# Nanobody variants against the bacterial toxin RelE

The target is the bacterial toxin RelE: MAKYHVAFLSSAEKELKKLPAQLIARIVPHLENLASNPRPSGCKKLRGGDGEWRIRVGDWRVVYTIDDGKSLVEVTRIRHRSEVYHP

The starting binder is a nanobody, numbered sequentially along its chain: AVQLQASGGGFVQPGGSLRLSCAASGFTSTIGFMGWFRQAPGKEREFVSYINLLNDKTYYADSVKGRFTISRDNSKNTVYLQMNSLRAEDTATYYCAKSNNLVGSTEESFYDYWGQGTQVTVSS

Structure prediction before any mutation:
């Protein structure tokens, strides 16, 4: 049973929409899982003080924030590992 | 601004069918879900059905399961509710709603945008 709302920043929604349908189908179940477990095995808290977390789906990285007080996960970016996001 | 416009209501005899439409306009996200709620006079608004806008997965209230079918067109800007085997208890104002939440819900609080509604009256 889901305990968090999972939403997208406008920019992250646009990034998701540009992906091939097969990749969207791979990524979405991982995002749905964040509603039940916002800190799944293999997640990483990113440096920089913005409260961002990252999960991996294949060669892709999904960056999100967690607001436990509002029960909200907000996806902020979807990036291919080849894009220099964190060295 | 996002606008949701519900249409297709009307009068129908018990056992009849109606098809409701909900057209979204303005800035419309392709992420989230769209659904239908209904409210009979003097009653609380209740959940009817939703469809996930990314994968078309659907969910129905028990009271309508097997009789109602939610669907959408390829543009993903319009959602339909096919209502078959209508009963008197289906008489209500039907409201469409949209949520930007990736995970679907039967709770009104998960829906960010609401249409004005369309009247369905089932009477012999």
């Amino acid at each position: 049973m889901a305990k968090y709302h999972v939403a997208f920043l406008s920019s992250a929604e646009k990034e998701l929409k540009k992906l091939p349908a097969q990749l969207i189908a791979r990524i979405v179940p991982h995002l749905e899982n964040l509603a039940s477990n916002p800190r799944p095995s293999g997640c990483k808290k990113l440096r920089g003080g913005d409260g961002e977390w990252r999960i991996r789906v294949g060669d892709w990285r999904v960056v999100y924030t967690i607001d436990d007080g509002k029960s909200l996960v907000e996806v902020t970016r979807i990036r291919h590992r080849s894009e220099v996001y964190h060295p | 601004a996002v606008q949701l416009q519900a249409s297709g209501g009307g009068f129908v005899q018990p056992g009849g069918s109606l098809r409701l439409s909900c057209a979204a306009s303005g800035f419309t996200s392709t992420i989230g879900f769209m659904g239908w709620f209904r409210q009979a006079p003097g009653k609380e608004r209740e959940f009817v059905s939703y469809i996930n806008l990314l994968n078309d997965k659907t969910y129905y209230a028990d009271s309508v399961k097997g009789r109602f079918t939610i669907s959408r067109d390829n543009s993903k800007n319009t959602v339909y509710l096919q209502m078959n085997s209508l009963r008197a208890e289906d008489t209500a104002t039907y409201y469409c709603a949209k949520s930007n939440n990736l995970v679907g819900s039967t709770e009104e609080s998960f829906y960010d945008y609401w249409g004005q509604g369309t009247q369905v009256t089932v009477s012999s």

All structures and binding effects described here are computed estimates that await experimental confirmation.

## CDR3, CDR1 and the target's N-terminal region

The first variant carries F110W in CDR3. The original Phe110 has no assignable contacts, because the starting design cannot be placed reliably on the target. The replacement is predicted to make the binder stickier, and this variant becomes the template, the running best from which the next is made. Trp110 rests against target Ala2 and His5, and its larger ring system probably helps to anchor CDR3 beside the target's N-terminus.

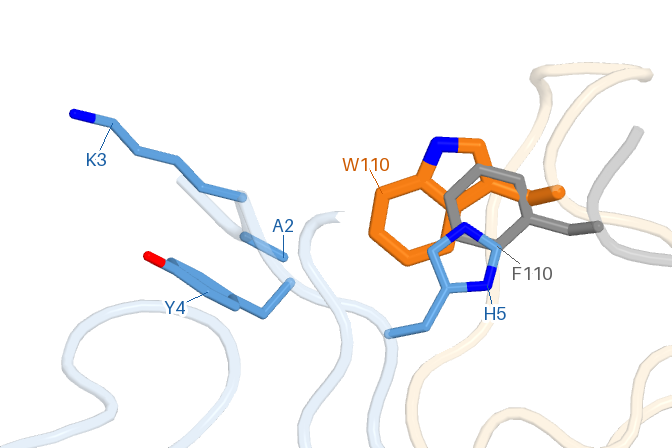
F110W beside target Ala2, Lys3, Tyr4 and His5, with the old side chain gray, the new one orange and target residues blue. Here and below, any dashes link polar atoms that lie close in one sampled model; the text goes by what most predictions agree on, which may be fewer bonds.

The next variant combines I31F in CDR1 with the reversion W110F. Binder Ile31 touches target Phe8 and Glu13, while Trp110 touches Ala2 and His5. The modelled binder is far looser than the template, which is retained. No dependable binding arrangement emerges, but the return to Phe110 could account for that alone, so little can be concluded about Phe31.

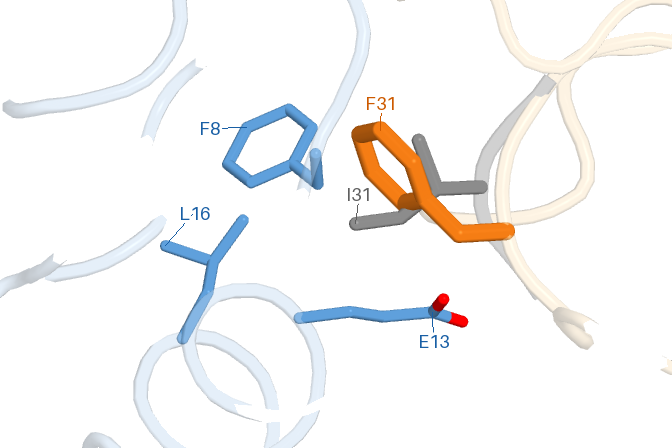
I31F beside target Phe8, Glu13 and Leu16.

V103A shortens a CDR3 side chain that lies against target Glu32. The computed effect on binding is strongly negative, and Val103 stays. The binder again lacks a well-defined position, which suggests that the methyl groups of valine supply packing against the target helix that alanine cannot.

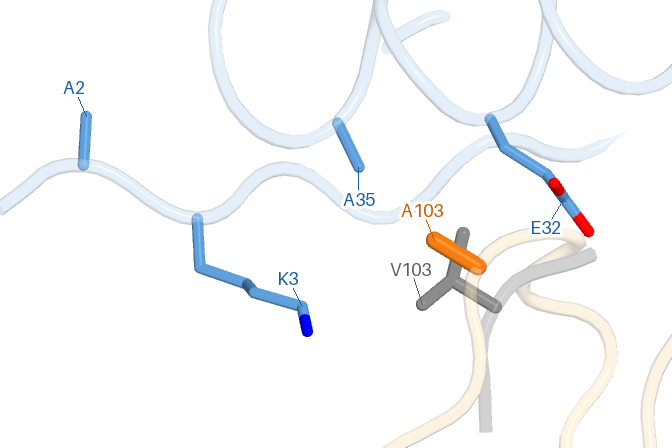
V103A beside target Ala2, Lys3, Glu32 and Ala35.

F33V and L102F are made together. Binder Phe33 has no consistent target contact, whereas Leu102 pairs its backbone with that of target Val6 and touches Val6, Phe8, Leu31 and Glu32. The prediction flags an affinity gain, and both replacements enter the template. Phe102 keeps the backbone hydrogen bond and exchanges the Glu32 contact for Val28, giving it wholly nonpolar partners. Elsewhere, binder Thr30 and Asn101 gain hydrogen bonds to target Glu13 and His5 respectively, and Val103 reaches target Ala35. The ring plausibly fills the hydrophobic space between strand and helix better than leucine, although its effect cannot be separated from that of F33V.

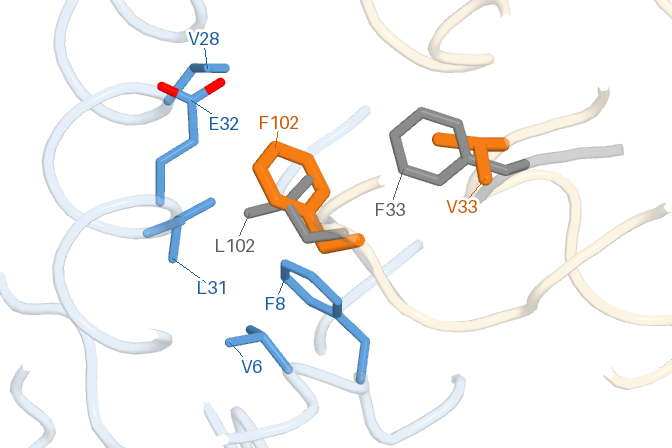
L102F and F33V, with target Val6, Phe8, Val28, Leu31 and Glu32.

## Binder residues 101 to 103 along the target's strand and helix

N101S replaces an asparagine that lies against target His5 and hydrogen-bonds to both His5 and the Val6 backbone. Following this replacement, the binder is predicted to bind much more strongly, and Ser101 is carried forward. Serine gives up the hydrogen bond to His5 but keeps the other contacts. Meanwhile, binder Trp110 gains packing against target Ala2 and Lys3 and a backbone hydrogen bond to His5. The smaller side chain appears to let the rest of CDR3 settle against the target.

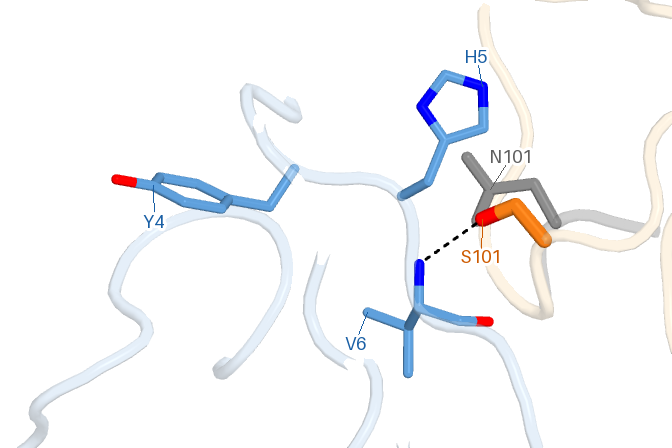
N101S beside target Tyr4, His5 and Val6.

V103W puts an indole where the binder's valine touches target Glu32 and Ala35. In the model, this renders the binder far less sticky, so the template is unchanged. The complex has no reliable geometry from which to read contacts, but the site may simply be too shallow for tryptophan.

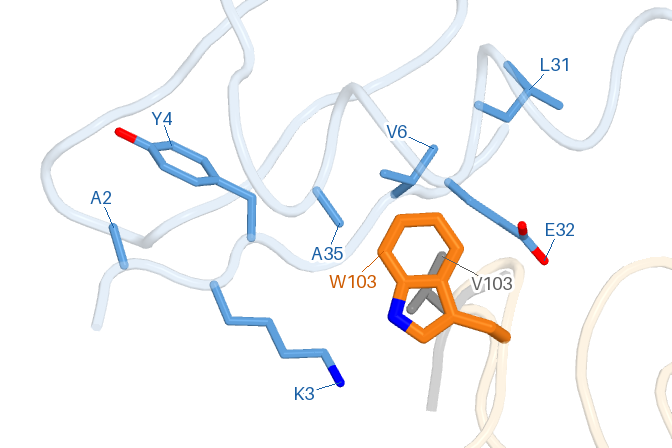
V103W among target residues including Lys3, Val6, Glu32 and Ala35.

S101A is next paired with F102L. Binder Ser101 touches target His5 and bonds to the Val6 backbone, while Phe102 bonds to that backbone and lies among Val6, Phe8, Val28 and Leu31. The variant is expected to be far looser than the template and is set aside. It cannot be placed with confidence. Loss of the serine hydroxyl and reduced hydrophobic filling could both contribute.

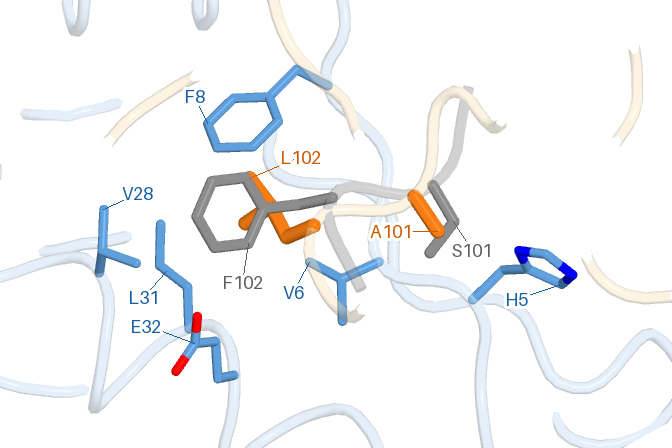
F102L and S101A, with target His5, Val6, Phe8, Val28, Leu31 and Glu32.

I31D and V103Y alter the binder's isoleucine against target Phe8 and Glu13, and its valine against Glu32 and Ala35. Computed against the template, the outcome is strongly negative, and neither replacement is kept. No convincing complex is obtained. Aspartate would bring a negative charge near Glu13, and tyrosine may be too bulky at position 103, so either could be responsible.

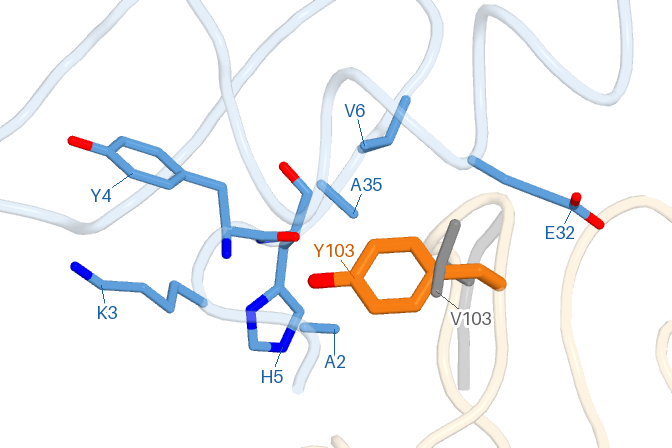
V103Y, with the variant laid onto the earlier design's pose, near target residues including Lys3, Val6, Glu32 and Ala35.

Another variant joins T30S to the reversion S101N. Binder Thr30 hydrogen-bonds to target Lys17 and, through its backbone, to Glu13; Ser101 engages target His5 and Val6. The prediction signals a large affinity loss, and the template stands. Ser30 preserves those CDR1 bonds, Asn101 regains its bond to His5, and binder Leu54 picks up target Leu16. However, Trp110 loses target Lys3, Tyr4 and its backbone bond to His5. This roughly reverses the changes seen with N101S, making asparagine the likelier cause.

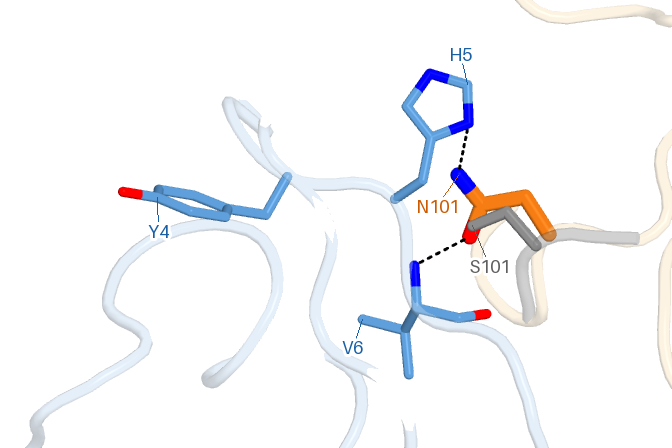
S101N beside target Tyr4, His5 and Val6.

S101D and V103L enlarge both the serine on target His5 and Val6 and the valine on target Glu32 and Ala35. After these replacements, predicted binding is much weaker, and both are discarded. Asp101 adds a hydrogen bond to His5, Leu103 reaches target Lys3, and binder Leu54 touches Leu16. Yet Trp110 loses target Ala2, Tyr4 and its backbone bond to His5. Whichever replacement is responsible, the added contacts apparently do not compensate for a poorly seated tryptophan.

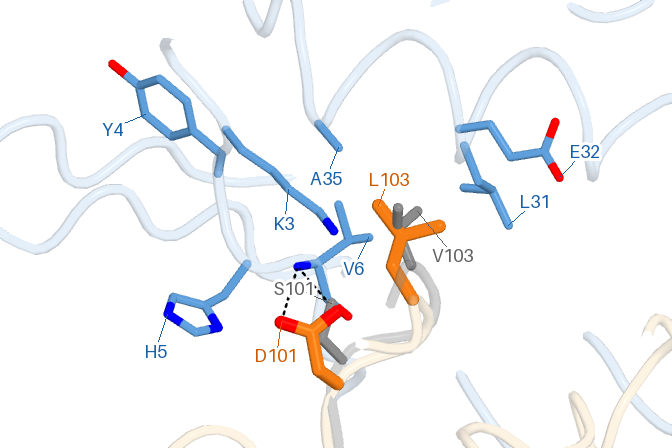
V103L and S101D among target residues including Lys3, His5, Val6, Glu32 and Ala35.

## Binder residues 110 and 104 near the target's N-terminus

W110F is now made alone, replacing a tryptophan that spans target Ala2, Lys3, Tyr4 and His5 and forms a backbone bond to His5. The binder is predicted to become less sticky, so Trp110 remains. Phe110 loses the Lys3 contact and the hydrogen bond, although binder Lys57 gains a salt bridge with target Glu32. The smaller ring probably covers this extended segment less completely.

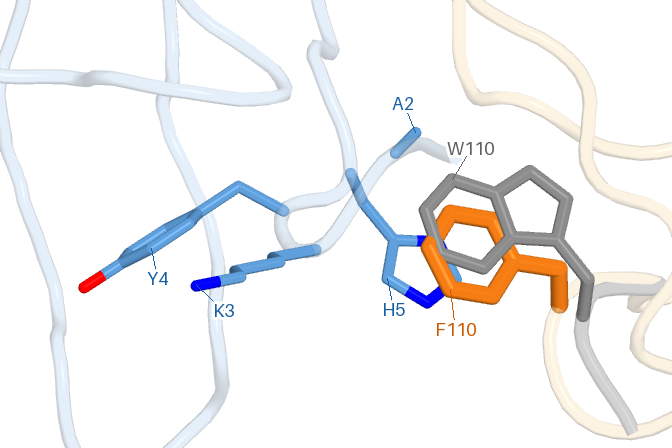
W110F beside target Ala2, Lys3, Tyr4 and His5.

G104V adds a branched side chain to a CDR3 position that only grazes target Ala2. The modelled binder is looser than the template, and glycine is kept. Val104 finds no stable partner, and the backbone bond from binder Trp110 to target His5 disappears. Glycine may permit a loop conformation that valine resists.

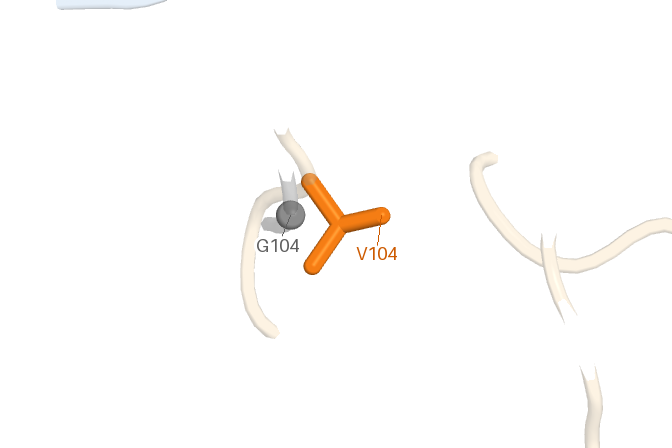
G104V, with no target residue close enough to be drawn.

## CDR2 and the target's helices

L54F and D56G both fall in CDR2. Binder Leu54 only brushes target Leu16, Ile24 and Val28, and Asp56 makes no lasting contact. The computed outcome is positive for binding, and both replacements join the template. Phe54 sits against Leu16 and Ile24, and binder Lys57 forms a salt bridge with target Glu32. The ring may reach a hydrophobic patch that leucine scarcely meets, while removing aspartate may free the neighbouring lysine, but neither effect is isolated.

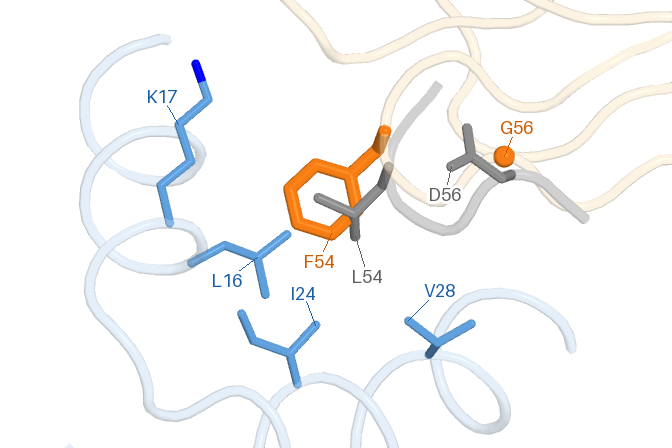
L54F and D56G, with target Leu16, Lys17, Ile24 and Val28.

## The surroundings of target His5 and the flanking loops

G104D introduces a charge at the binder glycine that lightly touches target Ala2. The prediction points to an affinity loss, and the template holds. Asp104 makes a backbone hydrogen bond to target Lys3, and binder Ser99 and Asp112 gain bonds to His5. However, the Lys57 salt bridge is lost, as is the contact of Trp110 with Ala2. As with valine, a side chain here seems to disturb the loop.

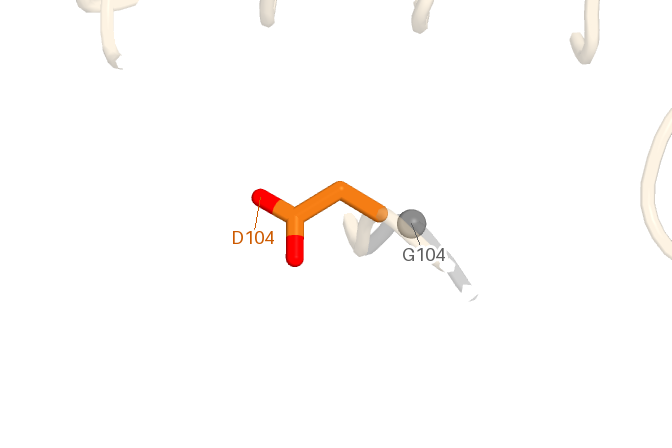
G104D, with no target residue near enough to appear.

S99I replaces a CDR3 serine that has only marginal contact with target His5. Following this change, the binder is expected to bind far more weakly, so Ser99 stays. Ile99 is similarly peripheral, but binder Trp110 loses its backbone bond to His5. The direct contacts do not explain so large an effect; a change in loop shape is one possibility.

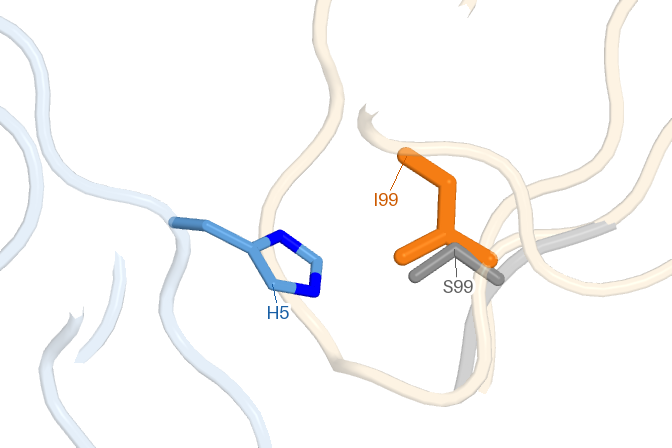
S99I beside target His5, with the old binder laid onto the new pose.

S29F and S101T replace a CDR1 serine that hydrogen-bonds to target Glu13 and the CDR3 serine that engages target His5 and Val6. Together they render the modelled binder much less sticky, and neither is adopted. Phe29 has no persistent target contact. Thr101 still touches His5 but loses the bond to the Val6 backbone, and Trp110 loses its backbone bond to His5. The extra methyl group may misalign the hydroxyl, although the missing Glu13 bond could also matter.

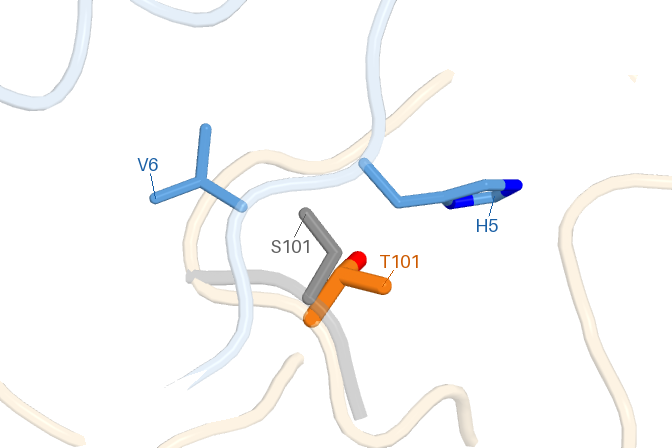
S101T beside target His5 and Val6.

F54I and W110F shrink the binder's aromatic residues on target Leu16 and Ile24 and on the stretch from Ala2 to His5, respectively. The variant is predicted to be far looser than the template, which is retained. Ile54 leaves the hydrophobic pair and touches target Lys17. Phe110 loses Lys3 but here keeps the backbone bond, and binder Glu107 gains contact with target Met1. The loss exceeds that of W110F alone on an earlier template, suggesting that Phe54 also contributes.

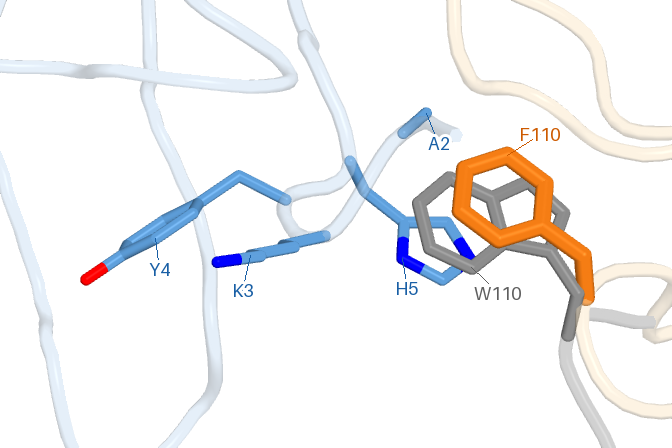
W110F with target Ala2, Lys3, Tyr4 and His5.

S101N, made by itself, again replaces the serine that touches target His5 and bonds to the Val6 backbone. The computed effect is strongly negative, and serine is kept. Asn101 bonds to His5 but no longer to Val6. Binder Thr30 loses a hydrogen bond to target Glu13, and Trp110 loses its backbone bond to His5. This supports the inference that a larger residue at 101 unsettles contacts well beyond its own.

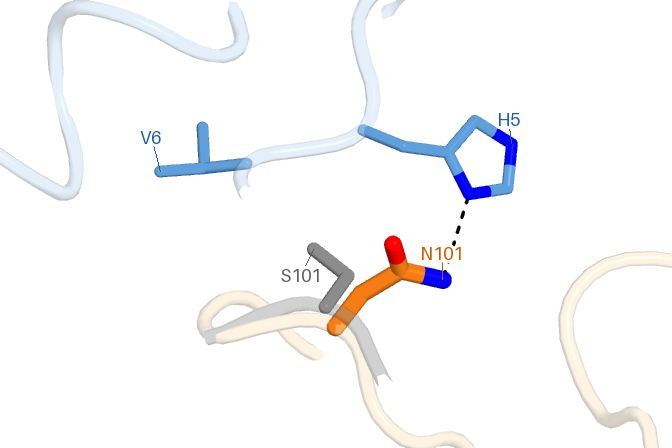
S101N beside target His5 and Val6.

## The interface as a whole

The best design is the template established by L54F and D56G, which also carries F33V, N101S, L102F and F110W. It has a confidently modelled interface and is predicted to bind far better than the starting nanobody.

Its sequence is: AVQLQASGGGFVQPGGSLRLSCAASGFTSTIGVMGWFRQAPGKEREFVSYINLFNGKTYYADSVKGRFTISRDNSKNTVYLQMNSLRAEDTATYYCAKSNSFVGSTEESWYDYWGQGTQVTVSS

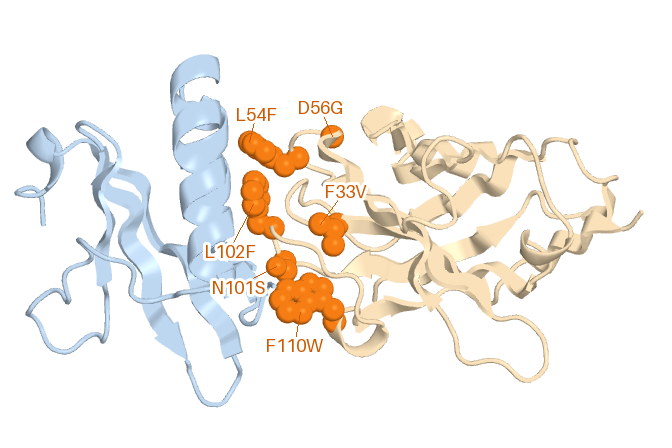
The whole final complex, with the target pale blue, the binder pale orange and side chains that differ from the start as orange spheres.

The predictions favor a binder whose CDR3 lies closely along the target's N-terminal strand. Position 101 prefers a small serine that bonds to the backbone of target Val6, and position 110 prefers tryptophan, which covers target Ala2 to His5. Position 103 suits the moderate bulk of valine against target Val6, Glu32 and Ala35. Phenylalanine appears to suit both position 102, among target Val6, Phe8, Val28 and Leu31, and position 54, on target Leu16 and Ile24, although each is tested only alongside another replacement. Around this core, binder Ser29 and Thr30 offer hydrogen bonds to target Glu13, Thr30 also bonds to Lys17, Ile31 rests on Phe8 and Glu13, and Lys57 pairs with Glu32.

The predictions disfavor asparagine at 101, alanine or tryptophan at 103, and phenylalanine at 110; every paired variant that removes Ser101 or Val103 also fares poorly. Ser99 and Gly104 are best left small even though they hardly meet the target. Above all, the predictions argue against gaining a local hydrogen bond at the cost of the fit of Trp110 against the target's N-terminus.